Side-chain swaps in a minibinder against a Thalassobaculum PAS domain-containing protein

The target is a PAS domain-containing protein from Thalassobaculum.

Target sequence: MQLYFQNGASQRYGTSLMPLHNLNERLLTMPRLHVPVALEDIDGYPTLARCLAVWRKHSADRLPATIDPVEMPVEAIKGISLVDWDPKIEDWVIRLSATLMDQGHGRSMTGTRMLDIYRDEEYAGVRERLQTTLEAGEPSLARHEFVGSRNRRWAYMRLILPLSSDGTKRDRYCLIYDPASFGQRVGT

Starting binder: MKDLFSDAGGSYEYWSELVRLLKDKKEFVEYLIGKGFSEEDAKARHKRLKAYVAANPDDFAKYEND

All structures and binding outcomes here are computed predictions, not measurements.

Q: Step 1 makes the swaps S11E and Y12F in the starting binder, the first parent. Does predicted affinity rise or fall?

A: It rises sharply, and this variant becomes the parent. In the binder's helix 1, S11 rests against target L96. The longer E11 keeps that contact and also reaches target T110, packing and hydrogen bonding there as the pose shifts. Position 12 has no steady target contact before or after, so E11 is the likelier cause, though this step cannot separate the swaps.

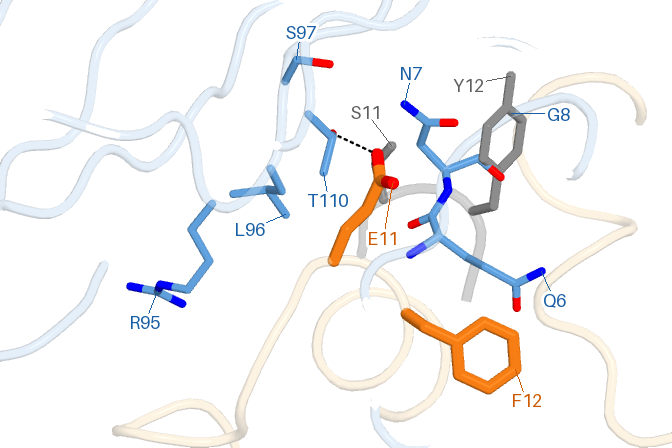
S11E and Y12F, with old side chains gray, new ones orange, and target residues including L96 and T110 blue. These views use one predicted model apiece and draw its polar contacts as dashes; the discussion ignores those that don't recur across predictions.

Q: Step 2 tries E11H with F37A. Is this variant predicted to be the better binder?

A: No, it is predicted to be far worse. H11 still lies against target L96 and T110 but loses the hydrogen bond. In a binder loop, A37 gives up the packing that F37 has on target E71. Either loss could matter.

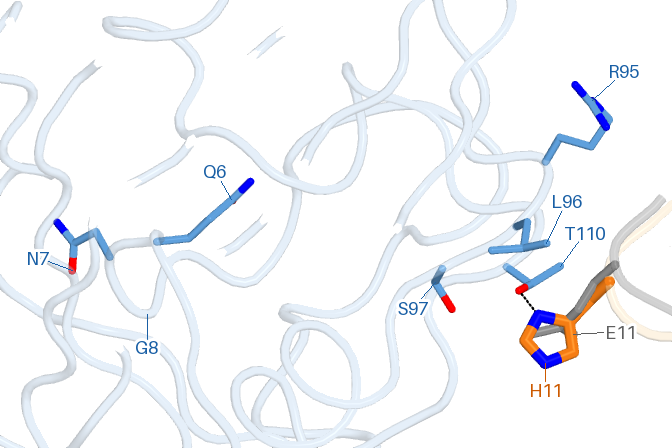
E11H near target R95, L96, S97 and T110.

Q: Should I expect step 3, E11W with F12V, to leave binding intact or change it?

A: Expect a large change for the worse. W11 settles against target P69, I80, L82 and L96, leaving T110, while V12 only grazes L96. The pose shifts, and binder F5 loses its backbone hydrogen bond to target T66. Extra hydrophobic contact apparently does not make up for the lost polar bonds.

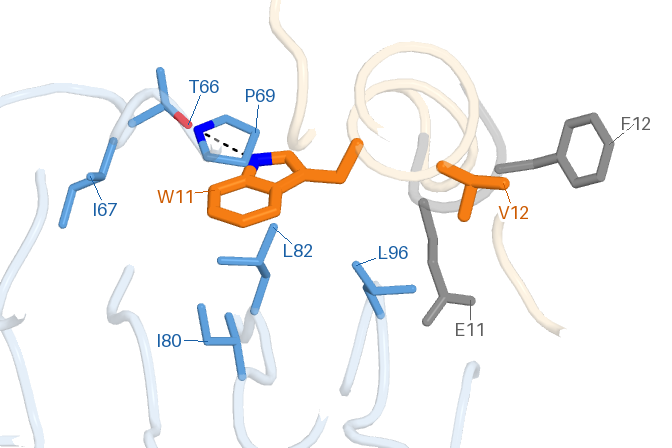
E11W and F12V near target P69, I80, L82 and L96, with the old binder laid onto the new pose.

Q: Would you expect step 4, R45K with D66N, to loosen the binder's hold?

A: No, the predicted hold tightens, and both swaps pass into the new parent. In helix 3, R45 hydrogen bonds to the backbone of target M72. K45 bonds to the backbone of both V70 and M72 and leans on target V74, suggesting that its compact charged tip fits better. Binder residue 66 makes no steady contact in either form, although its effect is not tested separately.

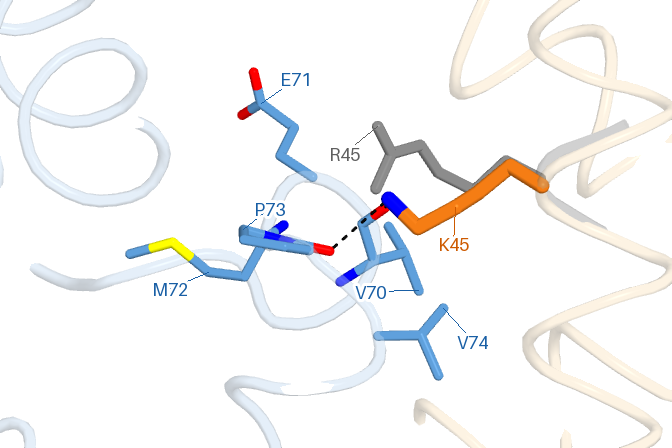
R45K beside target V70, M72 and V74.

Q: Step 5 combines S6A and D7Q. Does the variant gain or lose affinity compared with the parent?

A: It loses a great deal of predicted affinity. In the loop before helix 1, S6 only brushes target T66, and D7 target R95 and R172. Neither replacement keeps a steady contact. Binder F5 repacks, and Y14 loses its hydrogen bond to the backbone of target I67, so the harm may be indirect, through the loop's shape.

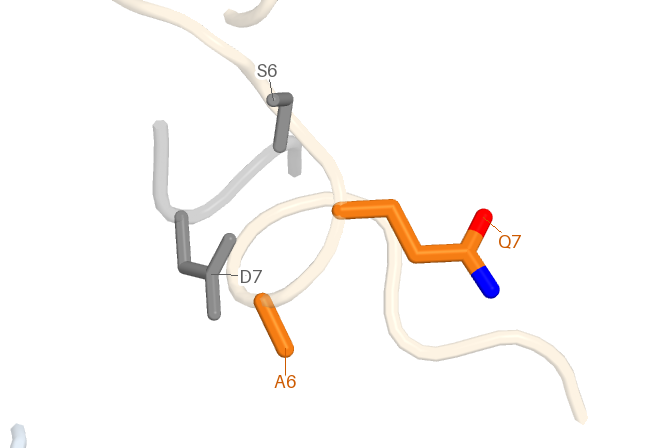
S6A and D7Q, with the old binder laid onto the new pose and no target residue close enough to draw.

Q: Step 6 makes S6A alone. Is it predicted to bind better than the parent?

A: No, predicted binding is comparable, and the parent stays. Like serine, A6 only skims the target around T66. This points to D7Q, alone or together with S6A, as the trouble in step 5. Perhaps a negative charge near target R95 and R172 helps even without close contact.

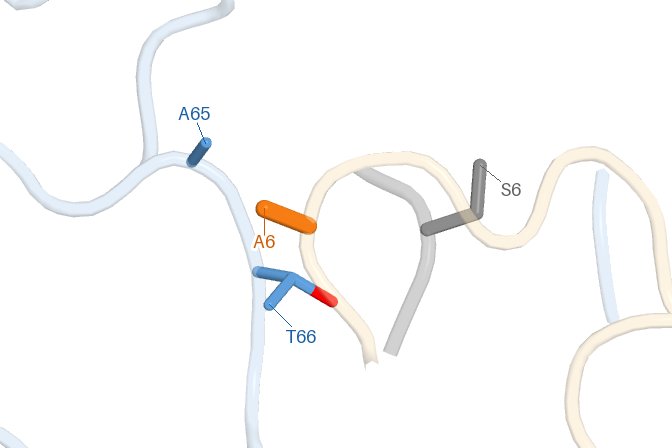
S6A beside target A65 and T66.

Q: Should I expect R48E, in step 7, to preserve binding or alter it?

A: Expect it to stay about intact, and the parent is retained. In helix 3, E48 packs against target V74 as arginine does, but brings a like charge near target E75. Binder K45 also loses its bond to target V70 and its packing on V74. The contacts do not explain why this costs so little.

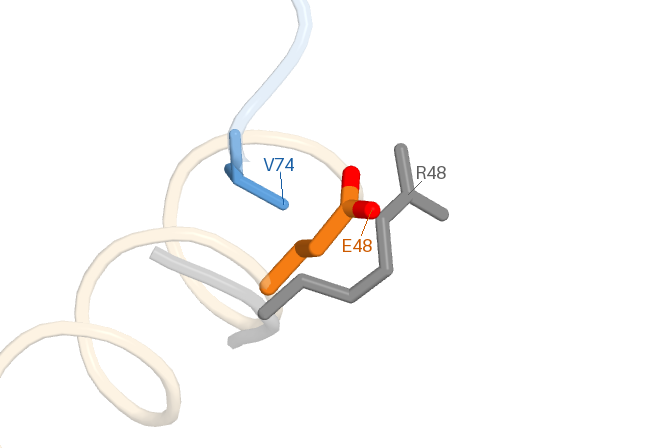
R48E next to target V74.

Q: Would you expect W15I, in step 8, to weaken the binder's grip?

A: Yes, the modelled grip weakens greatly. From helix 1, the broad ring of W15 spans target I77 and L96, whereas I15 makes no lasting contact. Isoleucine is hydrophobic too, but seems too short to cover this patch.

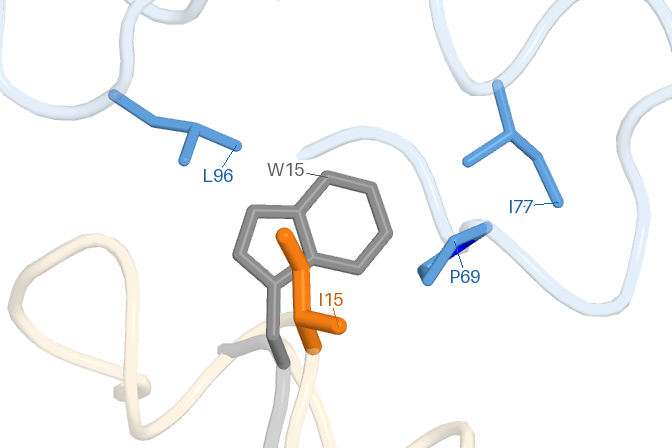
W15I with target P69, I77 and L96.

Q: Step 9 makes E11S. Is affinity gained or lost relative to the parent?

A: Predicted affinity drops steeply. S11 hydrogen bonds to target T110 and the backbone of S97, but no longer packs against L96 or T110, and binder F5 and Y14 rearrange their contacts. This lone swap shows that E11 matters, probably because glutamate is long enough to pack and hydrogen bond at once.

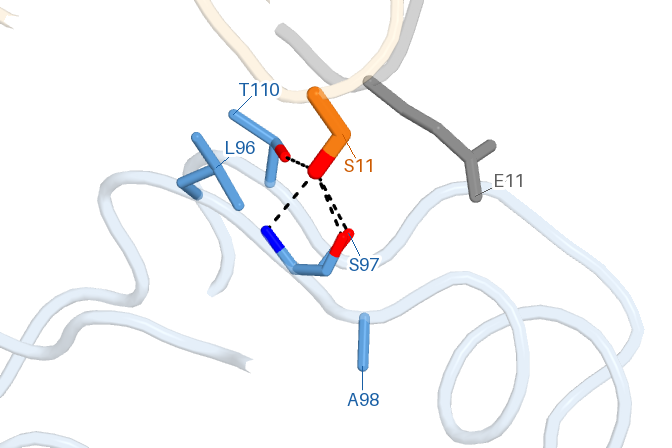
E11S near target L96, S97 and T110, with the old binder laid onto the new pose.

Q: Is F12Y, in step 10, predicted to give the better binder?

A: No, it is predicted to be comparable, so F12 stays. Neither ring has a steady contact with the target. Together with step 9, this assigns the gain in step 1 to S11E.

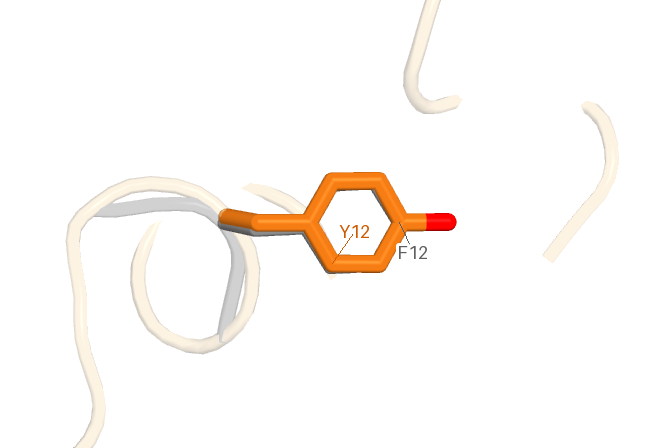
F12Y, with no target residue near enough to draw.

Q: Step 11 pairs E11S with R48E. Should I expect binding to hold steady or change?

A: Expect it to change much for the worse. The pose shifts, and S11 trades target L96 and T110 for hydrogen bonds to S97 and D102, while E48 stays against target V74. Given the single swaps in steps 7 and 9, losing E11 is the likely cause.

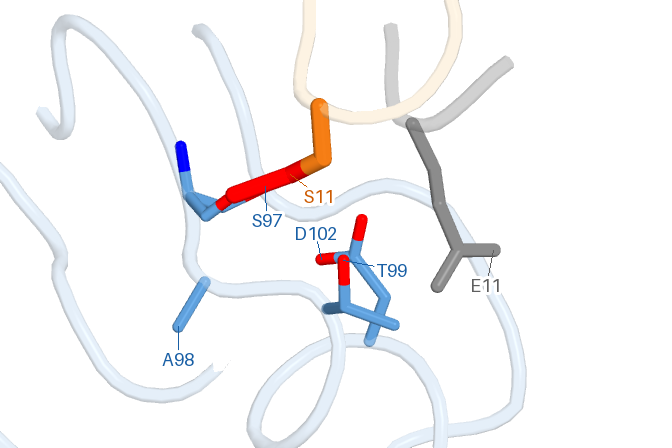
E11S near target S97 and D102, with the old binder laid onto the new pose.

Q: Would you expect L32A, in step 12, to loosen the hold on the target?

A: No, the predicted hold tightens, and this variant becomes the parent. In helix 2, L32 presses on target V70, which A32 scarcely reaches. Binder L18 gains packing on target P69, while binder L49 loses it on V70. A smaller side chain may let the neighboring helices settle differently, but the contacts offer no firm explanation.

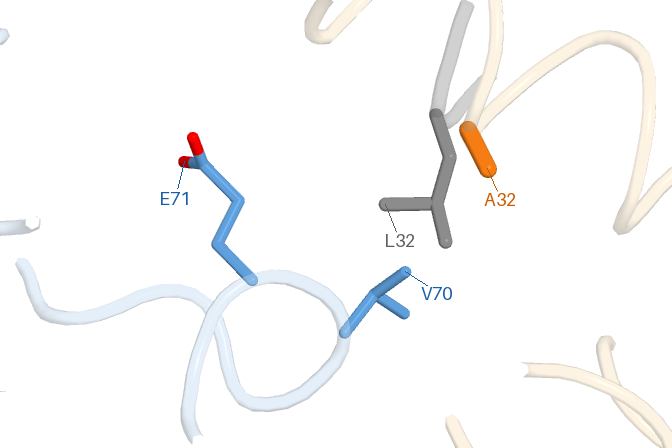
L32A beside target V70 and E71.

Q: Step 13 introduces E11K and K45E. Does the variant gain or lose affinity?

A: It loses heavily in predicted affinity. K11 keeps target L96 and forms a salt bridge with D102, but leaves T110. E45 loses the hydrogen bonds to the backbone of target V70 and M72, as expected of a carboxylate, which cannot donate to carbonyl oxygens. Either charge reversal, or both, could be responsible.

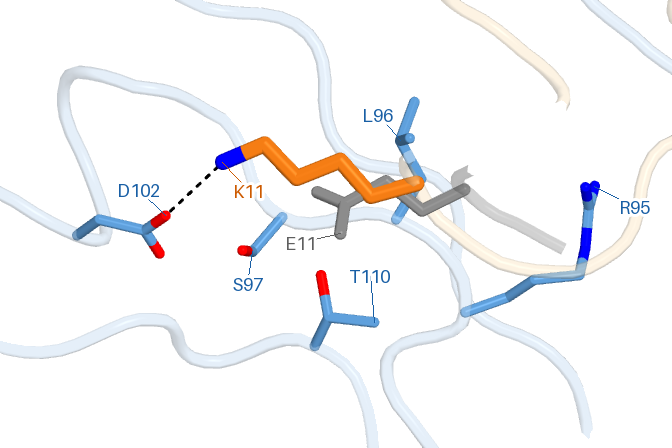
E11K with target L96, D102 and T110.

Q: Step 14 combines A8D and K45V. Is this predicted to be the better binder?

A: No, it is predicted to be much worse. V45, short and nonpolar, loses the lysine's hydrogen bonds and packing. In the binder's first loop, A8 grazes target R95 and R172, yet D8 forms no steady contact with either. The pose also shifts. The loss at position 45 looks more serious, but neither swap is isolated.

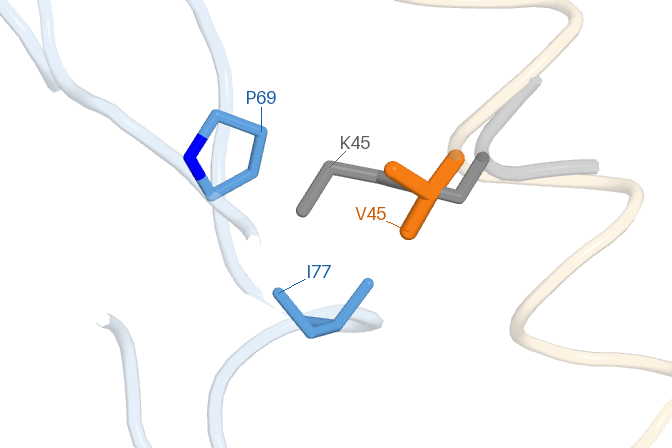
K45V with target P69 and I77, and the old binder laid onto the new pose.

Q: Should I expect L49M, in step 15, to leave binding intact or change it?

A: Expect it to remain about the same, so L49 stays. From helix 3, methionine keeps leucine's contact with target V74 and extends to I77. Either hydrophobic side chain seems adequate here.

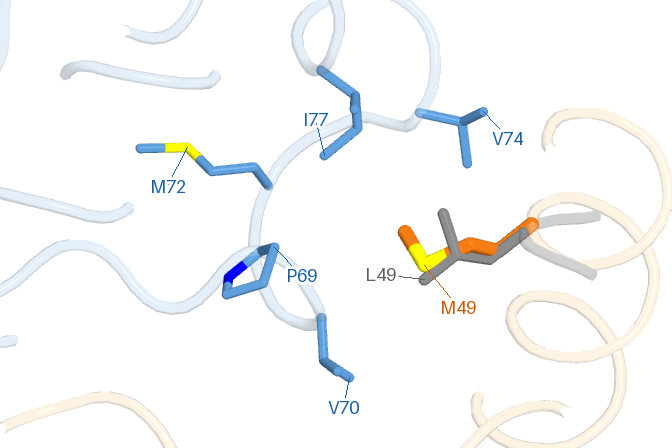
L49M near target V74 and I77.

Q: Would you expect D59Q, in step 16, to loosen the binder's hold?

A: No, the predicted hold is essentially unchanged, and the swap is not kept. In helix 4, D59 just brushes target T99, while the longer Q59 rests against it. That contact appears to contribute little.

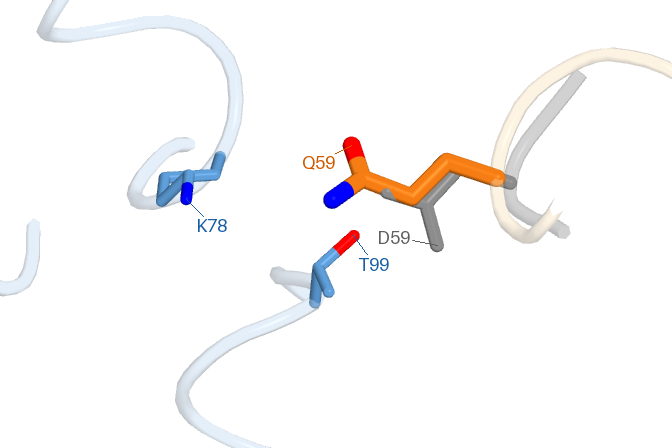
D59Q beside target K78 and T99.

Q: Step 17 makes F37W and L49Y. Does affinity rise or fall against the parent?

A: Predicted affinity falls. W37 lies on target E71 just as F37 does. Y49 keeps target V74, adds packing on P69 and I77, and hydrogen bonds to the P69 backbone. These contacts do not explain the loss, though either larger ring might crowd the interface.

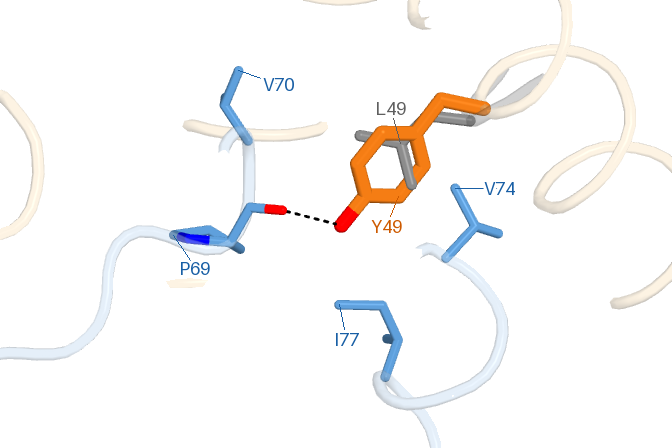
L49Y among target P69, V70, V74 and I77.

The best design overall is the parent from step 12, carrying S11E, Y12F, L32A, R45K and D66N. It is predicted to bind far better than the start, with a confidently modelled interface.

Final binder: MKDLFSDAGGEFEYWSELVRLLKDKKEFVEYAIGKGFSEEDAKAKHKRLKAYVAANPDDFAKYENN

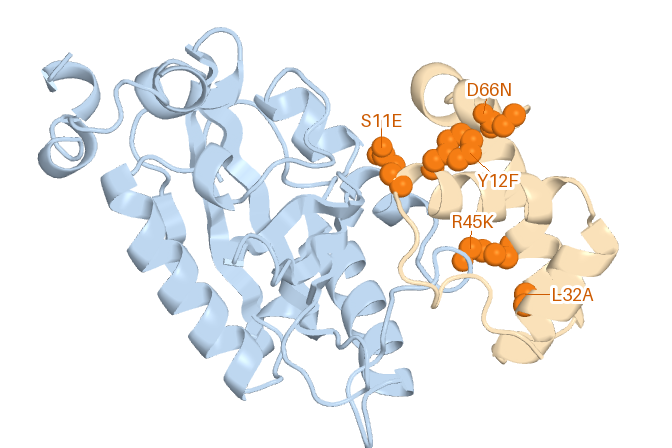
The whole final complex, with the target pale blue, the binder pale orange and side chains that differ from the start as orange spheres.

The predictions favor glutamate at binder position 11, packing on target L96 and T110 while hydrogen bonding to T110, and tryptophan at 15, covering target I77 and L96. They favor a small residue at 32, near target V70. They also appear to favor lysine at 45, donating hydrogen bonds to the backbone of target V70 and M72, though that evidence comes from paired swaps. Binder F5, Y14, L18, F28, Y31 and K35 engage the target stretch from T66 to E71, but none is varied here.

Binder positions 6, 12, 48, 49 and 59 tolerate the single swaps tried. The predictions argue against shortening residues 11 and 15 and, less directly, against replacing D7, putting an acidic or short nonpolar residue at 45, or enlarging 37 and 49 together. Added contact alone does not reliably improve predicted binding to this target.